# Side-chain swaps in a minibinder against a Lactobacillaceae carbonic anhydrase

Target carbonic anhydrase, possibly a single domain of the enzyme: MQHLDYSQQDTWRQADDTPFQSPIDINQQQSKPVMASAMTLTFQGQTTYDDRIVGEQFLVNGTLQLDGETWQLERFHFHDGAEHLIDGQRHDAEIHFVCRQGERVLVLAVLADVASDVTSTPIQAILNGPVAAQTLVGLLPTDRAYFRYVGSLTTPPLGQDVTWLVLAQPIGMTAADTALLHARYPENYRDVQALAGREILYVSGKK

Starting 69-residue minibinder: SRKTARMLLRVRDDPALARRMLREALEDLEALRMLRRAGRARGMSRAERRFLADAQEFVEGIIRSLRAQ

Here is the predicted structure of the unmutated complex.
């Protein structure tokens, strides 16, 4: 299936879309530290492939436990080139875990970089077929600190009122992983959007 | 496509998965309508018109298949 043409991304936004768009450049010094909170993402079953116009999706069951609330994990997907910037820097990839609570949408984002000391990740296995939920744990960093803000989906229809959790610690990837993502999703990232006066919280992970 | 056909067979036995896929297909339809509206306003190439029309027909087919279950 043919996917979005990111060279046309400047045409995606409509006049009546929320000013609170994603992705953004997160300035760490301007984020507001808040009390540590619990966050746990778990996976169930196995992945199912869903090839959408917005990109390839990996459907999976699971839960995100966040501050005494339960969100239902529905899918995840990859970006070649991170969408969120940290202090103006683009990481090599970004993984989005999309969760729902009724009509509310939350995206947990994991940044990834090529690291010479990483020998394997689950990325190639995920791209080649269904994987068991246990395999997906390798997509998560051990440090659960995150930046939190309210934004949008990053692809049409650019849906509003999305809670973003951007994990502060990147995971490592192999050079082979990066090459696979680039071959499959060349530069499928949206450019950063104006902060538009939004506050970004920094939440340290509970131990 | 062959991957899509295999996926539709899997969701036949999983109503919760089928409901999620239907919600997402309806979102994709909204995205395609948005892109076609934006493209009409700025002028679309023949290739772009064909791509968006084909993509919309594909997504509408997915929606019909999921609703038939």

The site on the target mixes charged residues (D50, R52, E74, R75 and R100) with nonpolar surfaces (Y49, I53, L59, P156 and P157). The binder's second helix makes most of the starting contacts, supported by its first and third. All structures and outcomes here are computed predictions, untested by experiment.

## E24→F

The interaction made by the E24→F mutant is predicted to gain strength over the starting design. On helix 2, the binder's E24 forms salt bridges with target R52 and R75 but also lies near the negative D50 and E74. Phenylalanine instead rests against target R52, L59, E74 and R75. Broader packing and relief from repulsion probably outweigh the lost salt bridges. The swap is carried forward.

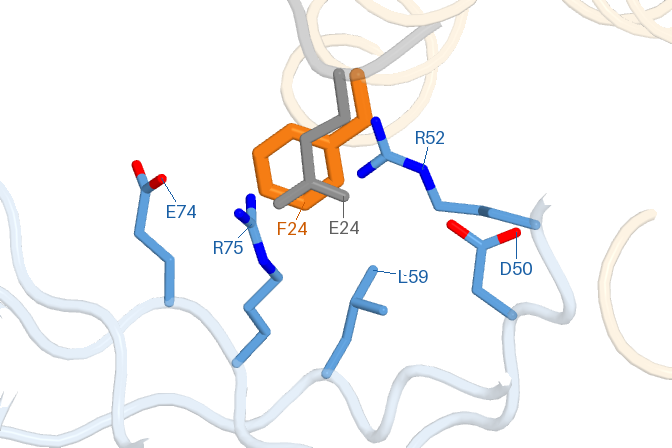
E24→F, with the old side chain in gray, the new one in orange and target D50, R52, L59, E74 and R75 in blue. Throughout, dashed lines are the polar contacts of just the one model drawn; a bond that most other predictions lack is treated as absent in the text.

## L35→I

Applied to the best design so far, L35→I is predicted to be detrimental to binding. Both side chains touch target P156 from farther along helix 2, so the contacts do not explain the loss. The binder keeps L35.

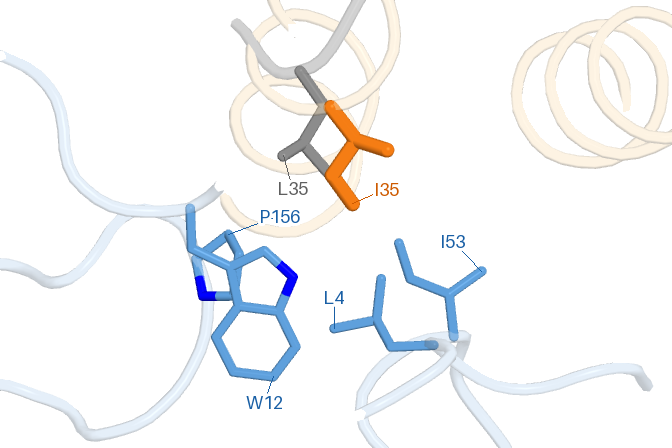
L35→I beside target L4, W12, I53 and P156.

## K3→L + R23→L

With K3→L + R23→L, the binder is expected to grip the target less well. Its K3, on helix 1, lies against target Y49 and hydrogen-bonds to the L127 backbone, while its R23, on helix 2, forms a salt bridge with target E74. Neither leucine finds a lasting contact. Losing those polar links may be the cause, though the cost cannot be divided between the swaps. Both are dropped.

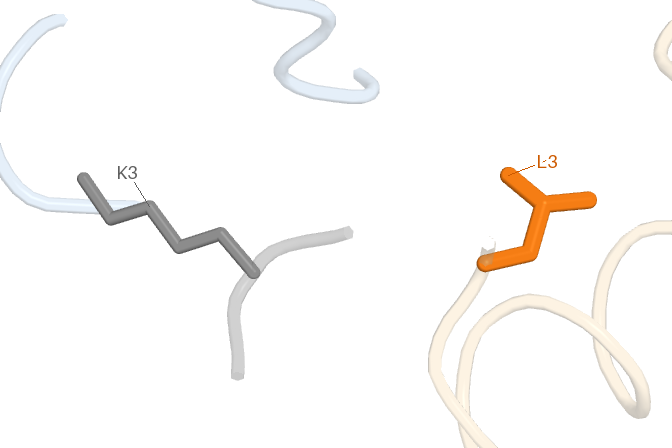
K3→L, with the old binder laid onto the new pose and no target residue near enough to draw.

## R23→Y + F51→S

Under R23→Y + F51→S, predicted affinity moves sharply downward. Tyrosine gives up the salt bridge to target E74 and makes no stable contact in return. On helix 3, the binder's F51 covers target Q2, H3 and L4, whereas serine offers only a hydrogen bond to Q2. The salt bridge from binder D28 to target R52 also disappears. The combined loss of packing and charge pairing plausibly explains the fall, and neither swap is kept.

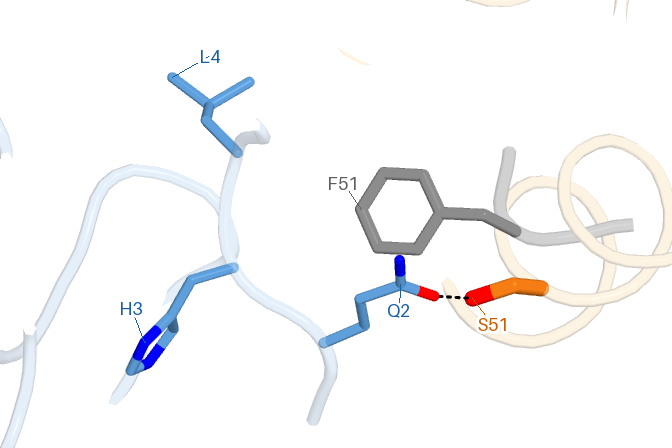
F51→S beside target Q2, H3 and L4.

## R23→S

For R23→S, modelled binding deteriorates relative to the best design so far. Serine only grazes target E74 and R100. This lone swap suggests that arginine's salt bridge to E74 is worth the price of sitting near the positive R100, although binder F24 also shifts its contacts, leaving target L59. The binder retains R23.

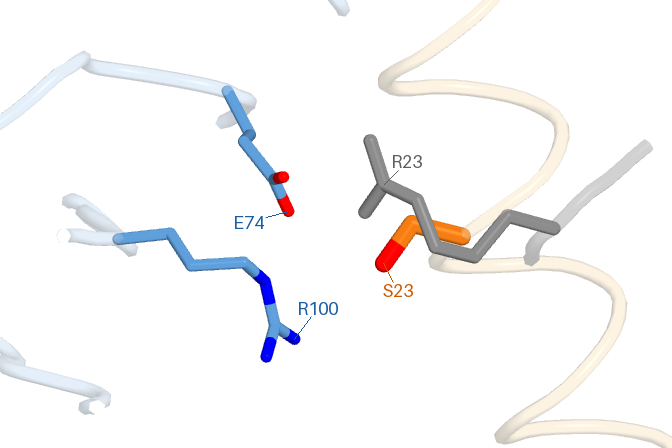
R23→S beside target E74 and R100.

## L35→W

L35→W is predicted to impair binding severely. Tryptophan keeps leucine's contact with target P156 and also reaches L4, so the contacts alone do not account for the drop. The large ring may fit poorly here, and leucine stays.

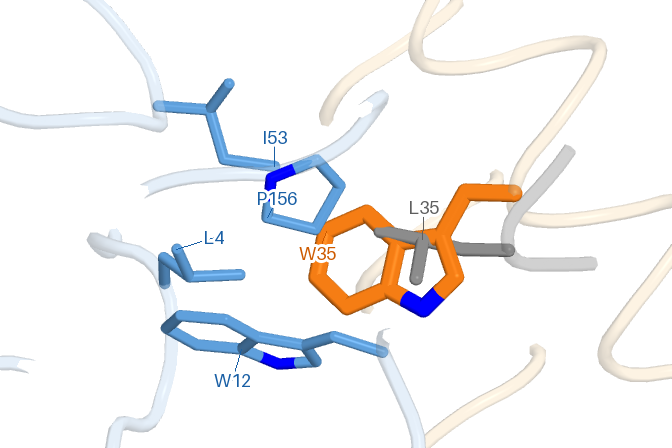
L35→W beside target L4, W12, I53 and P156.

## L17→A + F24→K

The modelled interaction of the L17→A + F24→K mutant loses a great deal of strength against the best design so far. Binder L17 and F24, both on helix 2, share target L59 as a packing partner. The mutant cannot be placed reliably on the target, so its contacts are unknown. Shrinking one nonpolar side chain and charging the other may undo that packing. Neither swap is adopted.

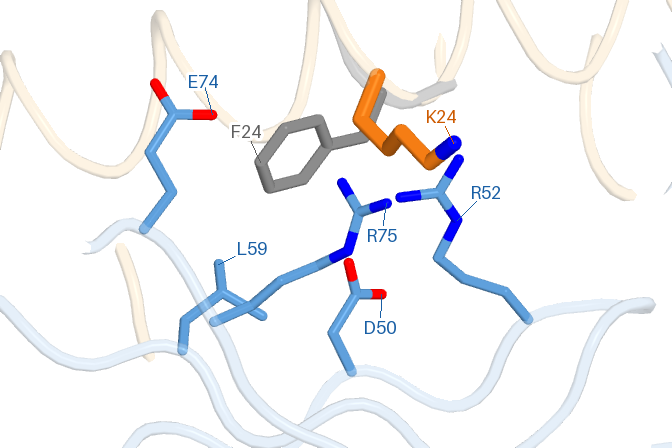
F24→K, with the mutant laid onto the earlier design's pose, beside target D50, R52, L59, E74 and R75.

## R23→Y + F24→E

Applied together, R23→Y + F24→E are predicted to harm binding. Tyrosine again loses the link to target E74. Glutamate recovers its salt bridges with target R52 and R75, but surrenders most of the ring's packing and returns a negative charge to E74's neighborhood. The result agrees with the earlier preference for phenylalanine over glutamate, and both swaps are discarded.

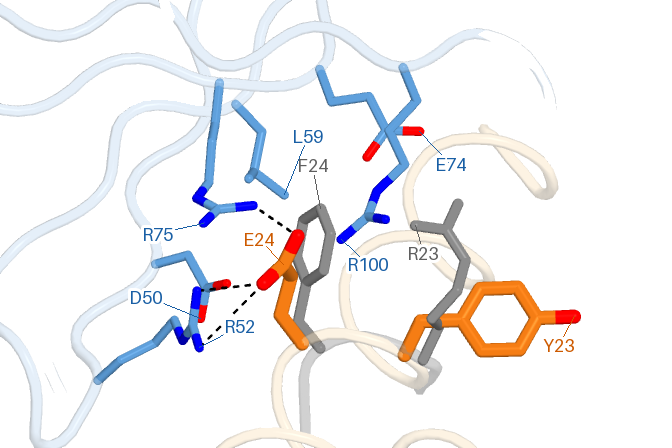
R23→Y + F24→E among target D50, R52, L59, E74, R75 and R100.

## K3→R

With K3→R, the binder is expected to grip the target about as well as before. Like lysine, arginine leans on target Y49, hydrogen-bonds to the L127 backbone and sits near the positive R184. Either long, basic side chain seems able to do the job. The binder keeps K3.

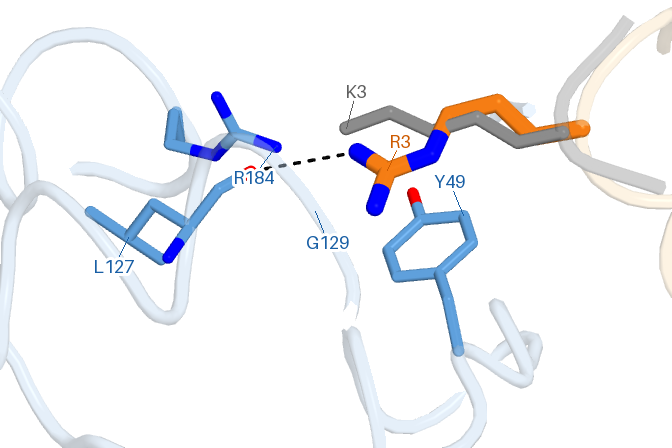
K3→R beside target Y49, L127, G129 and R184.

## I62→K

Under I62→K, computed affinity moves strongly upward. The binder's I62, on helix 3, has no persistent contact with the target. Lysine reaches across to form a salt bridge with target D50 and a hydrogen bond to the D51 backbone. Elsewhere, binder E27 regains its salt bridge to target R52, while binder F24 loses its backbone hydrogen bond to that residue. The gain probably comes from giving the acidic D50 a partner, using a position that had no interface contact to sacrifice. This mutant becomes the best design so far.

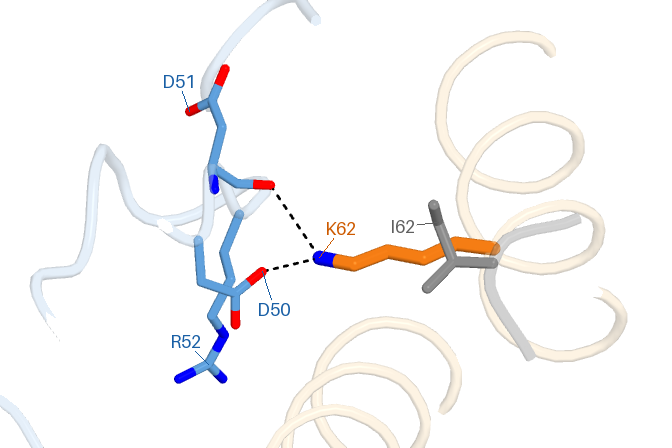
I62→K beside target D50, D51 and R52.

## M21→A + A31→I

For M21→A + A31→I, predicted binding improves relative to the best design so far. Both positions lie on helix 2. Binder M21 rests on target D50 and L59, which alanine scarcely reaches. Binder A31 touches only target P156, whereas isoleucine spans I53, P156 and P157. Binder D28 also gains a hydrogen bond to the backbone of target I53. Fuller nonpolar packing at position 31 could help, as could extra room at 21, but the paired swap cannot separate them. Both are carried forward.

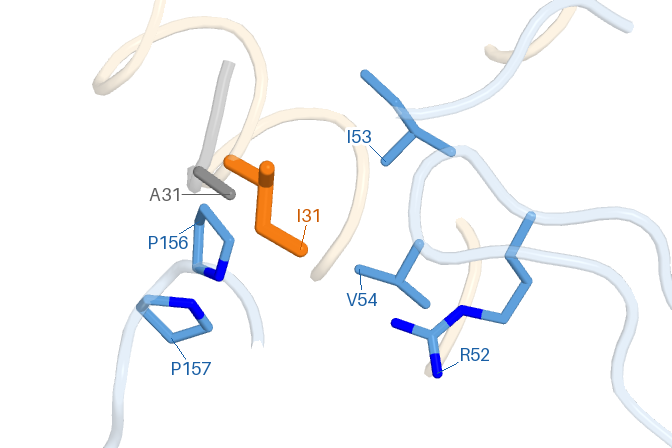
A31→I beside target R52, I53, V54, P156 and P157.

## R10→L

R10→L makes little difference to predicted binding. On helix 1, the binder's R10 merely brushes target Q46 and T48, and leucine holds no steady contact, so there is apparently little to lose. Arginine stays.

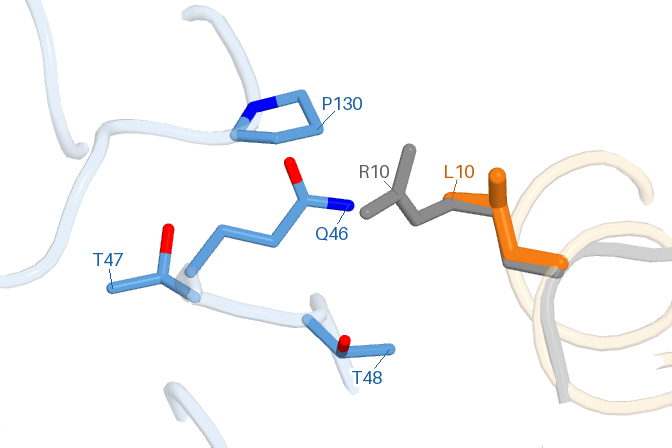
R10→L beside target Q46, T47, T48 and P130.

## F24→H

The modelled interaction of the F24→H mutant roughly keeps the strength of the best design so far. Histidine still lies against target R52 and R75. It loses the L59 contact but hydrogen-bonds to E74 and restores the backbone hydrogen bond with R52. A flat, largely uncharged ring may be what suits this patch of mixed charges. The binder retains F24.

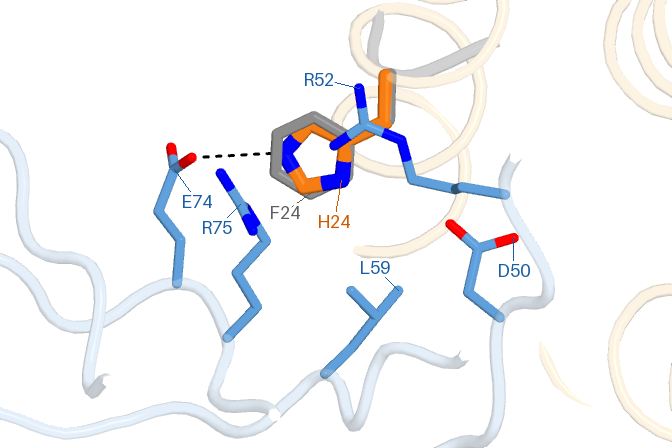
F24→H among target D50, R52, L59, E74 and R75.

## F51→L

Applied to this binder, F51→L is predicted to be about neutral for binding. Phenylalanine now touches target Q2, H3 and I53, while leucine reaches only Q2. The ring's additional contacts seem dispensable when a nonpolar side chain remains. The swap is not carried forward.

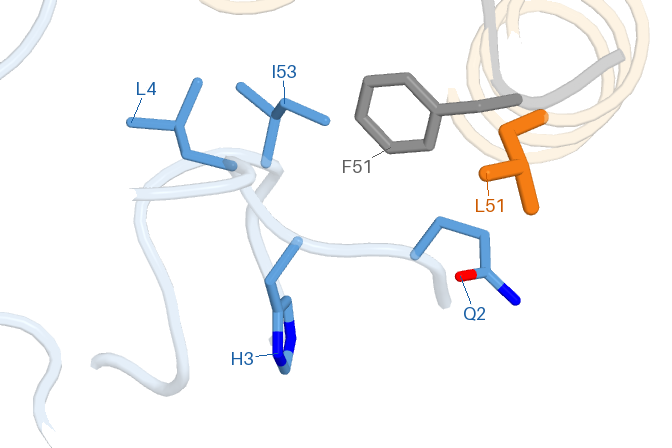
F51→L beside target Q2, H3, L4 and I53.

## I31→T

With I31→T, the binder's predicted grip stays about the same. Threonine, smaller but similarly branched, keeps target I53 and P156 while letting go of P157, which suggests that reaching P157 from here matters little. Isoleucine stays.

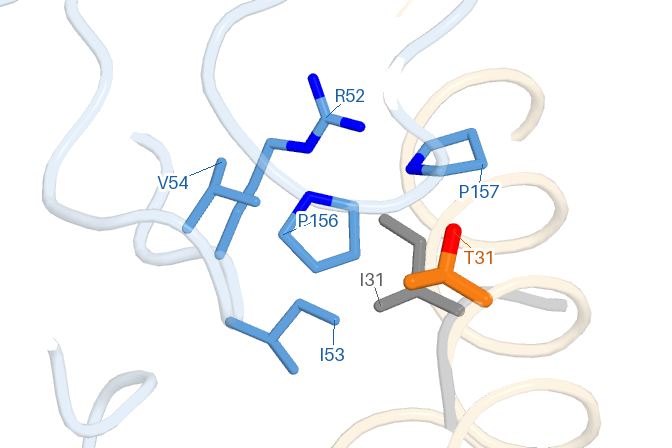
I31→T beside target R52, I53, V54, P156 and P157.

## M21→A + E24→F + A31→I + I62→K

The best design overall combines these swaps and is predicted to bind far better than the start, with a confidently modelled interface.

Its sequence: SRKTARMLLRVRDDPALARRALRFALEDLEILRMLRRAGRARGMSRAERRFLADAQEFVEGKIRSLRAQ

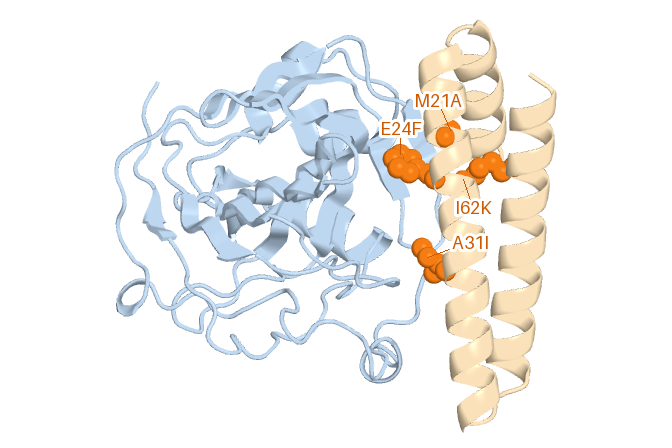
The whole complex, with the target in pale blue, the binder in pale orange and side chains that differ from the start as orange spheres.

## What this target wants from a binder

The predictions favor long, basic side chains facing the target's acids: lysine at binder position 62 for D50, and arginine at 23 for E74. At binder position 24 they favor a ring, phenylalanine or histidine, against target R52 and R75.

Around this center, the binder does well with leucine at 35, and with isoleucine or threonine at 31 alongside alanine at 21. Position 3 accepts lysine or arginine, and 51 accepts phenylalanine or leucine. Binder R20, E27 and D28 supply further polar contacts, though no swap tests them.

The predictions argue against replacing binder R23 with an uncharged residue, placing glutamate at 24, or using isoleucine or tryptophan at 35. Leucine at 3, alanine at 17, lysine at 24 and serine at 51 also warrant caution, although each appears only in a paired swap.